Side-chain replacements in a minibinder against a Neisseria gonorrhoeae glycosyltransferase

The surface covered by the binder is a largely hydrophobic β-strand, with neighbouring helices and loops, on a glycosyltransferase family 2 protein from Neisseria gonorrhoeae. All structures and outcomes described here are model predictions, and none comes from experiment.

Target sequence: MQPLVSVLICAYNVEKYFAQSLSAVVGQTWRNLDILIVDDGSTDGTPAIARRFQEQDGRIRIISNPRNLGFIASLNIGLDELAKSGGGGVIFWLILNKTPPPREYAKGVAR

Starting minibinder, 78 residues: MEYVIYVMLRTGEKYPVATVDVPDDASFEDFMDILYRVGSAARDRYIREHGVKASEASAAIKPADDPDSPLMGISRDR

In silico complex, binder last:
Amino acid sequence: MQPLVSVLICAYNVEKYFAQSLSAVVGQTWRNLDILIVDDGSTDGTPAIARRFQEQDGRIRIISNPRNLGFIASLNIGLDELAKSGGGGVIFWLILNKTPPPREYAKGVAR
Amino acid sequence: MEYVIYVMLRTGEKYPVATVDVPDDASFEDFMDILYRVGSAARDRYIREHGVKASEASAAIKPADDPDSPLMGISRDR
């Protein structure tokens, strides 16, 4: 039995990596997840990718900021939302508004 | 590769509290494990020592060569 874990993903203009990162999150061995995506007013394909994953995975919720507010603001928006909806008490969060090394995300998916 | 673990406040202020060596092939799950084990311990110590509310502090992990942007972190929802 797996307690519920929340995963908060803050995304801004990451269309090149977002599907790969989301695949790593949804495909991990811990299955009981509440996944909240905060799209920080992206201007590329990032929001469409988020919606595509949501259509295929009911654990995913999406908040769209009206414009780029910055990752601290996006993180706090997500943390406040998760506090209201109540996860398992633990939130892992992921900031996707820079080009992180692909190995950190891709290895979990590609295997 | 060397990563720094920070305690990060809701304001964005962050304070380095540990370093860890993470294999180059570490997965997303490996980072979750590190944050849960090492990050939570460091955060809880910081909370206790400084009298900060648990909801105000996260543990974050970043490469040592990019100290300005958190990559991943762990928080409490209450």
């Amino acid at each position: 039995m797996q307690p519920l874990v929340s995963v908060l993903i803050c995304a801004y203009n990451v269309e090149k990596y977002f599907a790969q990162s989301l695949s790593a999150v949804v495909g991990q061995t811990w299955r009981n997840l509440d996944i909240l995506i905060v799209d920080d007013g992206s201007t590329d394909g990032t929001p469409a990718i988020a919606r595509r994953f949501q259509e295929q995975d009911g654990r995913i919720r999406i908040i769209s900021n009206p414009r780029n507010l910055g990752f601290i603001a996006s993180l706090n928006i997500g943390l406040d939302e998760l506090a209201k909806s109540g996860g398992g008490g633990v939130i892992f969060w992921l900031i996707l508004n820079k080009t992180p090394p692909p190995r950190e995300y891709a290895k979990g998916v590609a295997r | 590769m060397e990563y720094v673990i920070y305690v990060m406040l809701r304001t964005g202020e962050k304070y380095p509290v540990a370093t860890v060596d993470v294999p180059d092939d570490a997965s997303f799950e490996d980072f979750m494990d590190i944050l849960y084990r090492v990050g939570s311990a460091a955060r809880d110590r910081y909370i206790r020592e400084h009298g900060v509310k648990a909801s105000e502090a996260s543990a974050a992990i970043k490469p040592a060569d990019d100290p300005d942007s958190p990559l991943m972190g762990i928080s409490r929802d209450r």

At the outset, the binder's fourth strand pairs with the target backbone from G89 to I95. Its first helix lies against target A24, V25, Q28, T29 and F92, and a loop reaches target N76, L79 and D80. Each step alters the current lead, initially the starting design, and all replacements are in the binder.

1. Predicted binding for the A26L+L71K+D77L variant is lower than for the current lead. In the loop after the fourth strand, binder L77 gains contact with target L82, A83 and G87, but keeps only the backbone part of the aspartate's hydrogen bonding to G89. Binder K71 still pairs with target I95, while binder F28 loses target A24. The contacts do not clearly explain the decline.

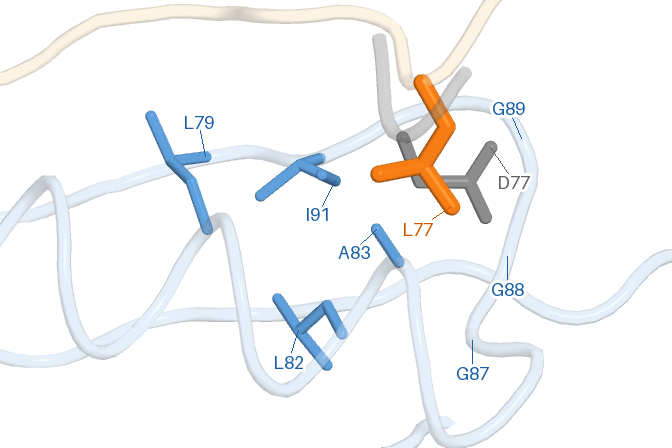
D77L near target L82, A83, G89 and I91, with the old side chain in gray, the new in orange and target residues in blue. These views use one predicted model apiece and draw its polar contacts as dashes; the text goes by what most predictions agree on, which may be fewer bonds.

2. After R10E+E29A+P70A+R78Y, computed binding is sharply reduced. Binder R10 forms a salt bridge with target D80 and a side-chain hydrogen bond to N76; glutamate retains only the backbone bond to N76 and brings like charge near D80. In the first helix, alanine cannot reproduce the hydrogen bonds from binder E29 to target T29. Either loss could outweigh the new contact between binder Y78 and target A83.

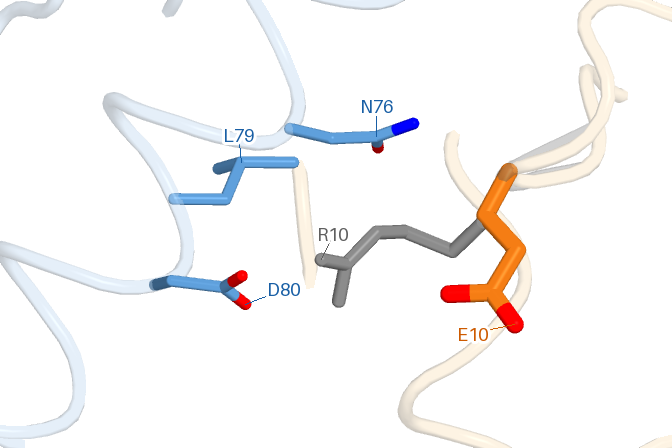
R10E beside target N76, L79 and D80.

3. Of the current lead and the D25N+S69F+L71F variant, neither is predicted to bind appreciably better. Binder F69, in a loop, reaches the target's F71 and N97, and the binder's own F71 meets target P102 and Y105 while preserving strand pairing. Contacts with target A24, F92 and I91 lapse elsewhere, perhaps offsetting these gains. The lead is retained.

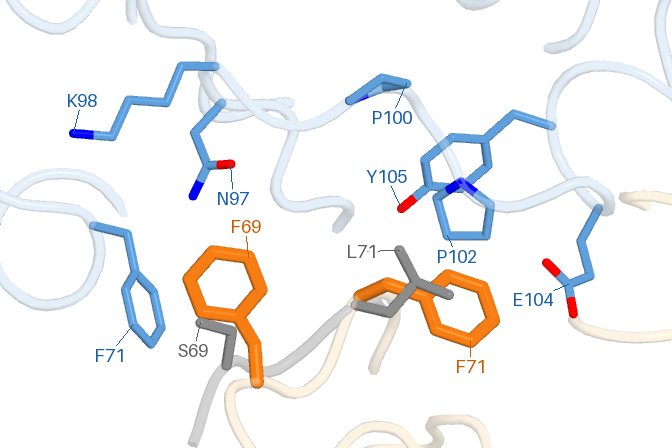
L71F and S69F with target F71, N97, P102 and Y105.

4. In the Y3F+A26V+S75D+R76I variant, the modelled interaction is greatly weakened, and the binder cannot be placed reliably. In the lead, binder S75 pairs with target I91 and hydrogen-bonds to W93, whereas the other altered residues make little or no contact. A charge in this hydrophobic stretch is a plausible cause, though it is not isolated.

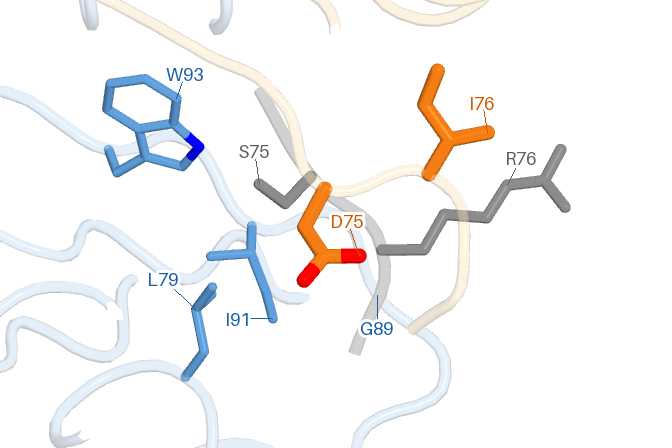
S75D and R76I near target L79, G89, I91 and W93.

5. For predicted binding, M8L+E29H+L35K is very harmful. Binder L8, in the first strand, keeps target W93 and adds I72, but the helix suffers: H29 gives up target Q28 and T29, and K35 leaves the F92 ring that leucine covered. Binder F28 also loses target A24 and V25, suggesting that the helix is less well seated.

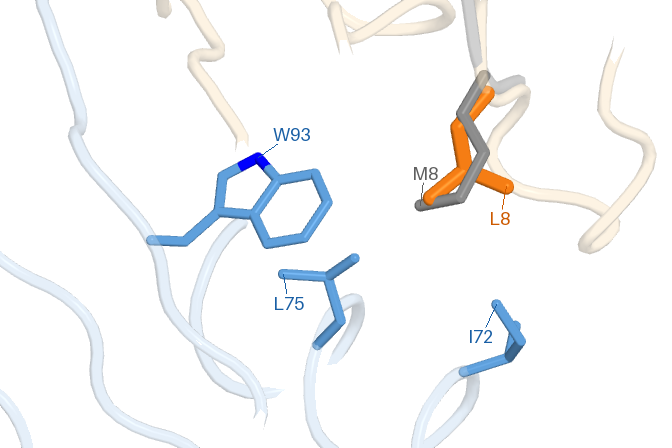
M8L with target I72, L75 and W93.

6. Binding for the F31M+M32Q+P70N+D77V variant is computed to be higher than for the current lead, which it replaces. Loop residue P70 only grazes target I95, whereas asparagine lies against L94 and L96 and hydrogen-bonds to Y105 and the N97 backbone. Binder D68 gains a backbone bond to target N97 too. Binder V77 adds target A83 while staying paired with G89, Q32 keeps target F92 but not Q28, and M31 makes no lasting contact. The better-attached loop may account for the gain, but all four replacements go forward together.

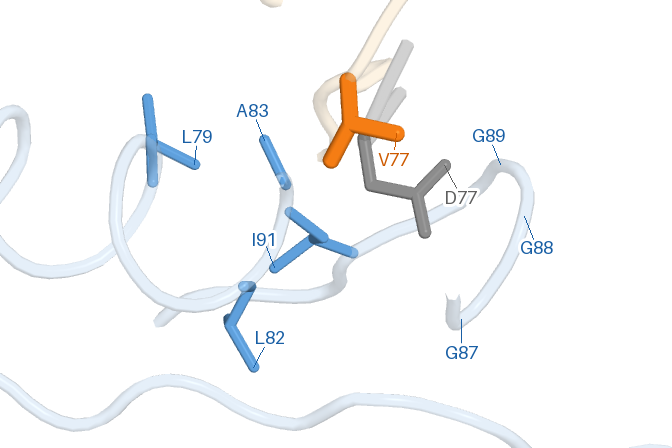
D77V with target A83, G89 and I91.

7. After S58A+N70Y+G73F, predicted binding falls steeply and no dependable complex emerges. In the lead, binder S58 in the third strand touches target W93, G73 pairs with that residue's backbone, and N70 hydrogen-bonds to target N97 and Y105. A phenyl ring may not fit where glycine sits, and tyrosine may disrupt the loop's bonding.

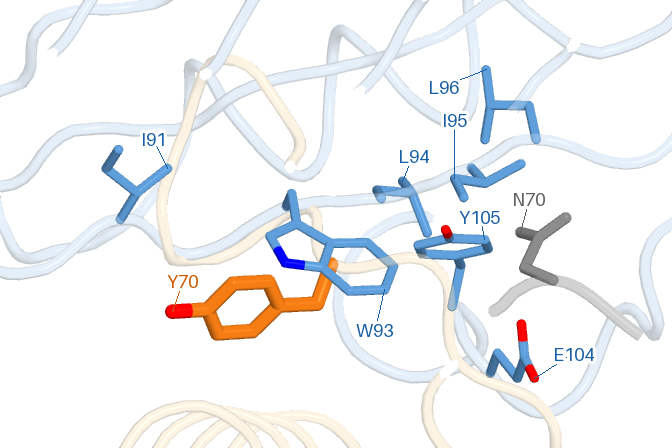
N70Y near target L94, L96 and Y105, with the variant superimposed on the lead's pose.

8. Between the current lead and the Y3H+F28V+Y36F variant, the predictions find no clearly better binder, so the lead stands. Binder V28 trades target V25 and Y105 for A24 and keeps Q28. Binder F36 meets target F92 as tyrosine does, suggesting that the hydroxyl is dispensable at this helix position.

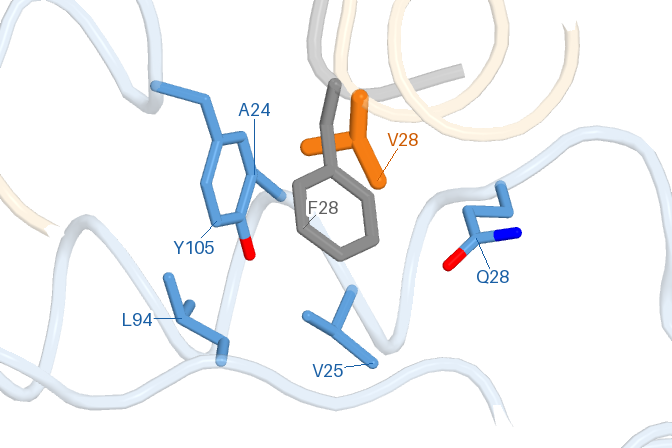
F28V among target A24, V25, Q28 and Y105.

9. In the S58F+G73Y+S75F variant, the computed interaction is much weaker and the binder shifts. Binder residues 73 and 75 lose their backbone bonds to target W93 and I91, and the new rings rest on L94 and on V90 and F92, respectively. Binder F58 contacts target L79 in place of W93. The added bulk appears to push the paired strands out of alignment.

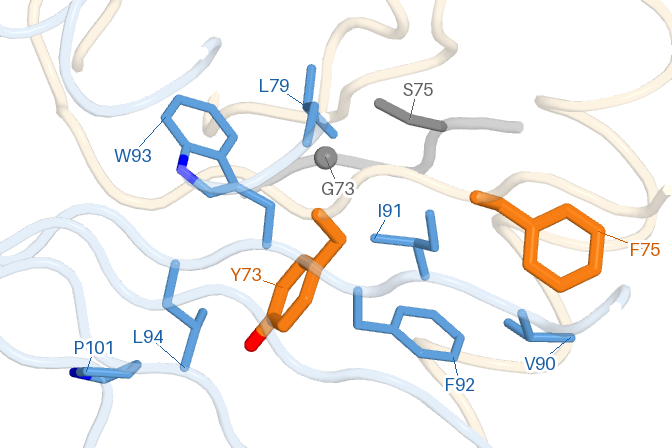
S75F and G73Y along target V90 to L94.

10. For modelled binding, R10I+Y36R+M72E is severely damaging, leaving the binder's position uncertain. Isoleucine cannot make the arginine's salt bridge to target D80, and charged side chains replace the binder residues that cover target F92 and L94. Each change is chemically unfavorable, and their shares cannot be separated.

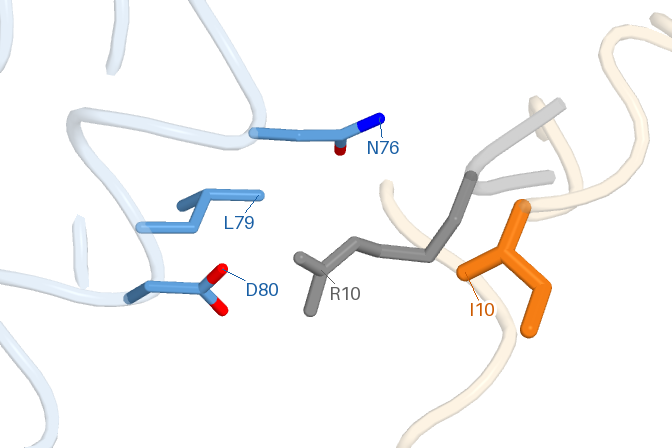
R10I near target N76, L79 and D80, with the variant overlaid on the lead's pose.

11. Predicted binding for the Q32N+A59L+R76Q variant is far below that of the current lead. Binder N32 still touches target F92, and positions 59 and 76 remain marginal. Elsewhere, binder Y36, S58 and I74 lose target F92, W93 and V90, respectively. The interface seems to loosen, although the local contacts do not show why.

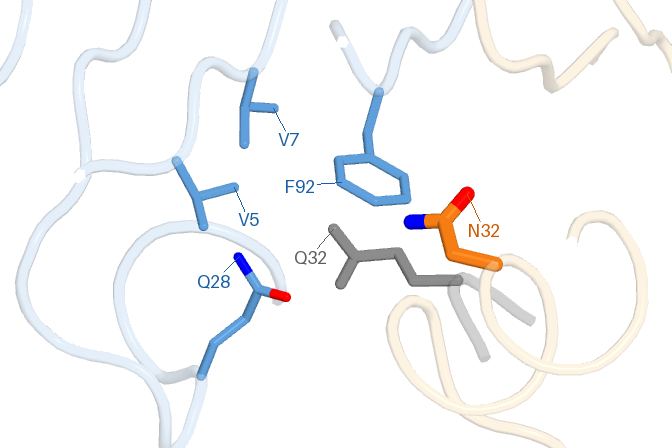
Q32N with target V5, V7, Q28 and F92.

12. After A26L+S58T+A60G+M72R, computed binding is greatly reduced and the binder adopts another pose. Binder residues 58 and 60 both leave target W93, with threonine moving to I91, and R72 abandons the L94 contact made by methionine. As with glutamate in step 10, a charge at position 72 probably suits this nonpolar neighbor poorly.

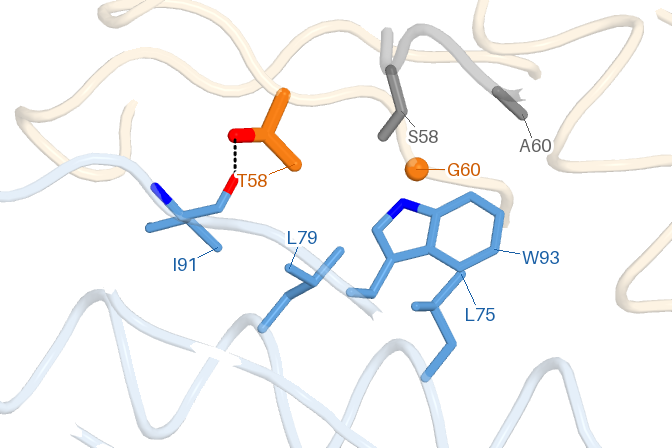
S58T and A60G near target L75, L79, I91 and W93.

13. Of the current lead and the R10N+F28L+A59L+D66A variant, the lead is predicted to bind better. Binder L28 adds target A24 and L94 to the phenylalanine's contacts, but N10 keeps only the backbone bond to target N76. Binder R78 now hydrogen-bonds to target N76 and forms a salt bridge with D80, which may explain why this decline is milder than in steps 2 and 10. The binder's D68 backbone bond to target N97 is also lost.

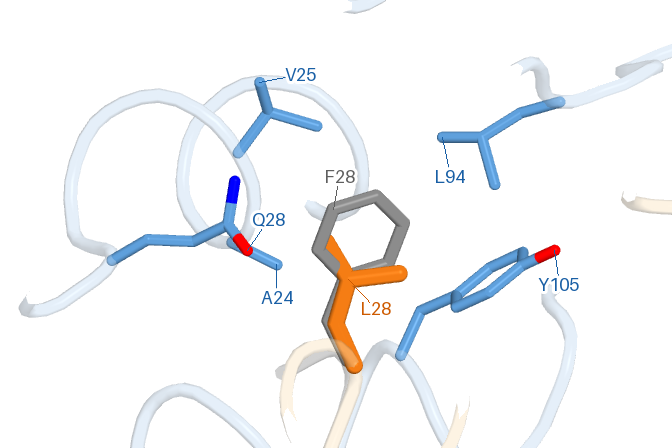
F28L among target A24, V25, Q28, L94 and Y105.

14. In the S55R+S69A+S75I variant, the predicted interaction is strengthened, and this design becomes the current lead. Binder I75 gives up the serine's hydrogen bond to target W93, but keeps the pairing with I91 and gains L79, while binder S58 now bonds to W93. Binder R55 and A69 make little or no contact. Isoleucine, which is hydrophobic and favors strands, is therefore the likeliest contributor, fitting where aspartate and phenylalanine apparently do not.

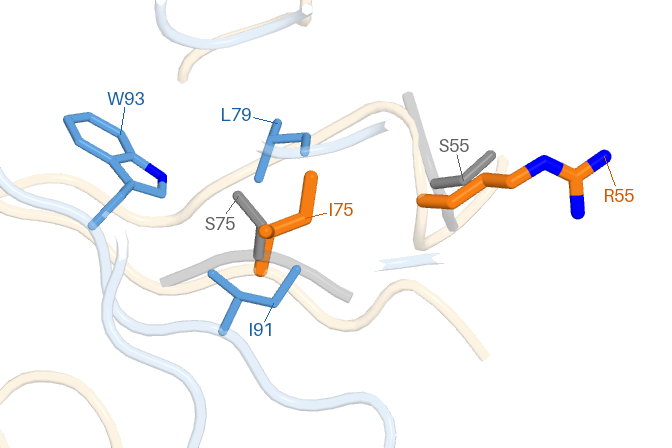
S75I and S55R, with target L79, I91 and W93.

15. For computed binding, N70Y+L71W+I74A is highly detrimental. Binder Y70 spreads over target P101, P102 and Y105 but loses the hydrogen bond to N97, and W71 keeps the leucine's contacts. Binder A74 no longer reaches target V90, while L35 and Y36 lose target F92 and M72 loses target L94. New peripheral contacts seem unable to offset thinner coverage of the central strand.

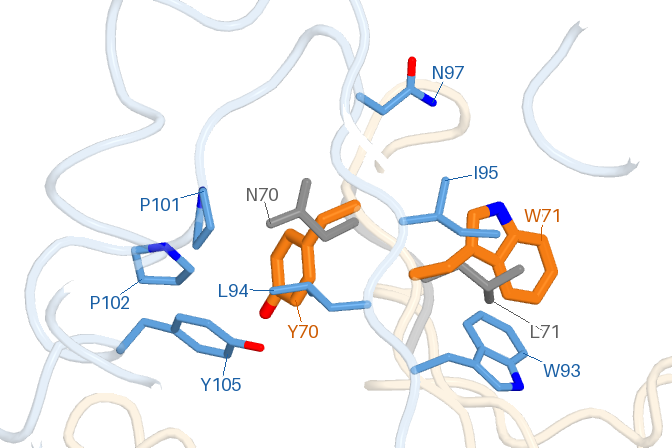
N70Y and L71W near target W93, I95, N97, P102 and Y105.

16. Binding for the F28Y+E29D+Q32N+L71D variant is predicted to be far lower than for the current lead, with no reliable placement. Aspartate at binder position 29 may be too short for the glutamate's bonds to target T29 and W30. At position 71 it replaces a leucine lying against target W93 with a charge. The more polar Y28 and shorter N32 may add to the cost.

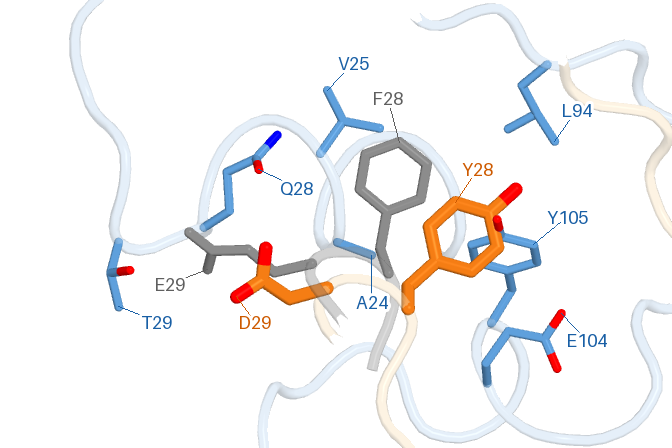
F28Y and E29D near target V25, Q28, T29 and Y105, with the variant superimposed on the lead's pose.

17. After R10K+E29D+Y36D, modelled binding drops heavily and the arrangement of the complex is uncertain. Lysine keeps the charge of binder R10 but lacks the guanidinium group suited to engaging both target N76 and D80. Binder E29 is again shortened, and D36 puts a carboxylate where a ring covers target F92. The lysine cannot be judged separately.

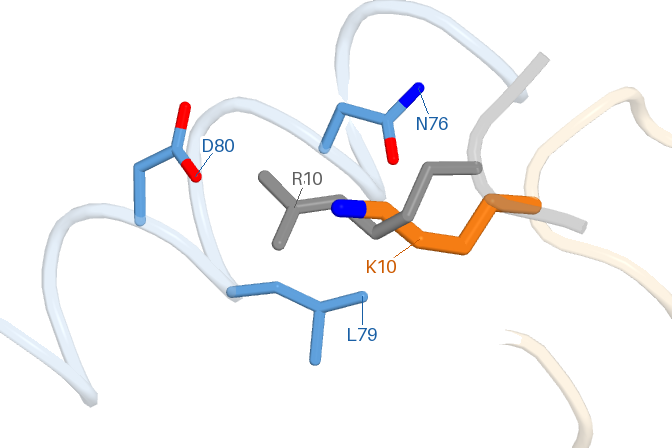
R10K beside target N76, L79 and D80.

The best design overall is that of step 14, carrying F31M+M32Q+S55R+S69A+P70N+S75I+D77V. It is predicted to bind better than the starting design, and its interface is modelled with confidence.

Final sequence: MEYVIYVMLRTGEKYPVATVDVPDDASFEDMQDILYRVGSAARDRYIREHGVKAREASAAIKPADDPDANLMGIIRVR

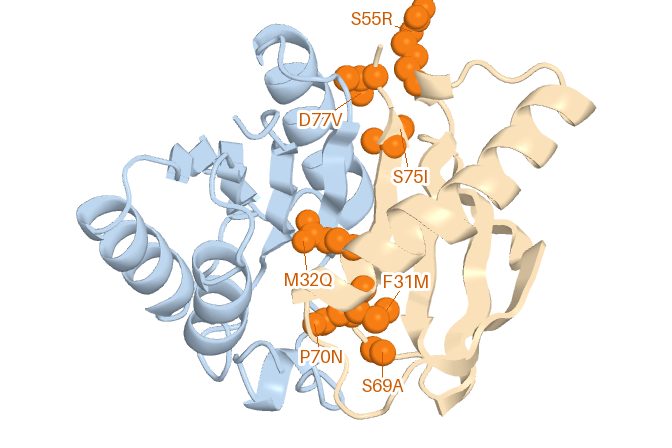
The final complex, with the target in pale blue, the binder in pale orange and side chains that differ from the start as orange spheres.

Although no replacement is tested alone, the predictions favor a binder that pairs through positions 71, 73, 75 and 77 with target I95, W93, I91 and G89. Along this stretch they favor leucine or phenylalanine at 71, methionine at 72, glycine at 73, isoleucine at 74 and 75, and valine at 77. Small binder residues S58 and A60 suit target W93, while L35 and an aromatic residue at 36 cover target F92, alongside Q32. Binder position 28 appears to accept more than one hydrophobic side chain.

Around this core, the favored polar residues are binder R10 for target N76 and D80, E29 for target T29 and W30, and N70 for the target N97 backbone. Every variant altering R10 or E29 is predicted to bind worse, even when charge is conserved. The predictions also argue against charges at binder positions 35, 36, 71, 72 and 75, aromatic rings at 58, 73 and 75, and gaining peripheral contacts at the expense of the central strand.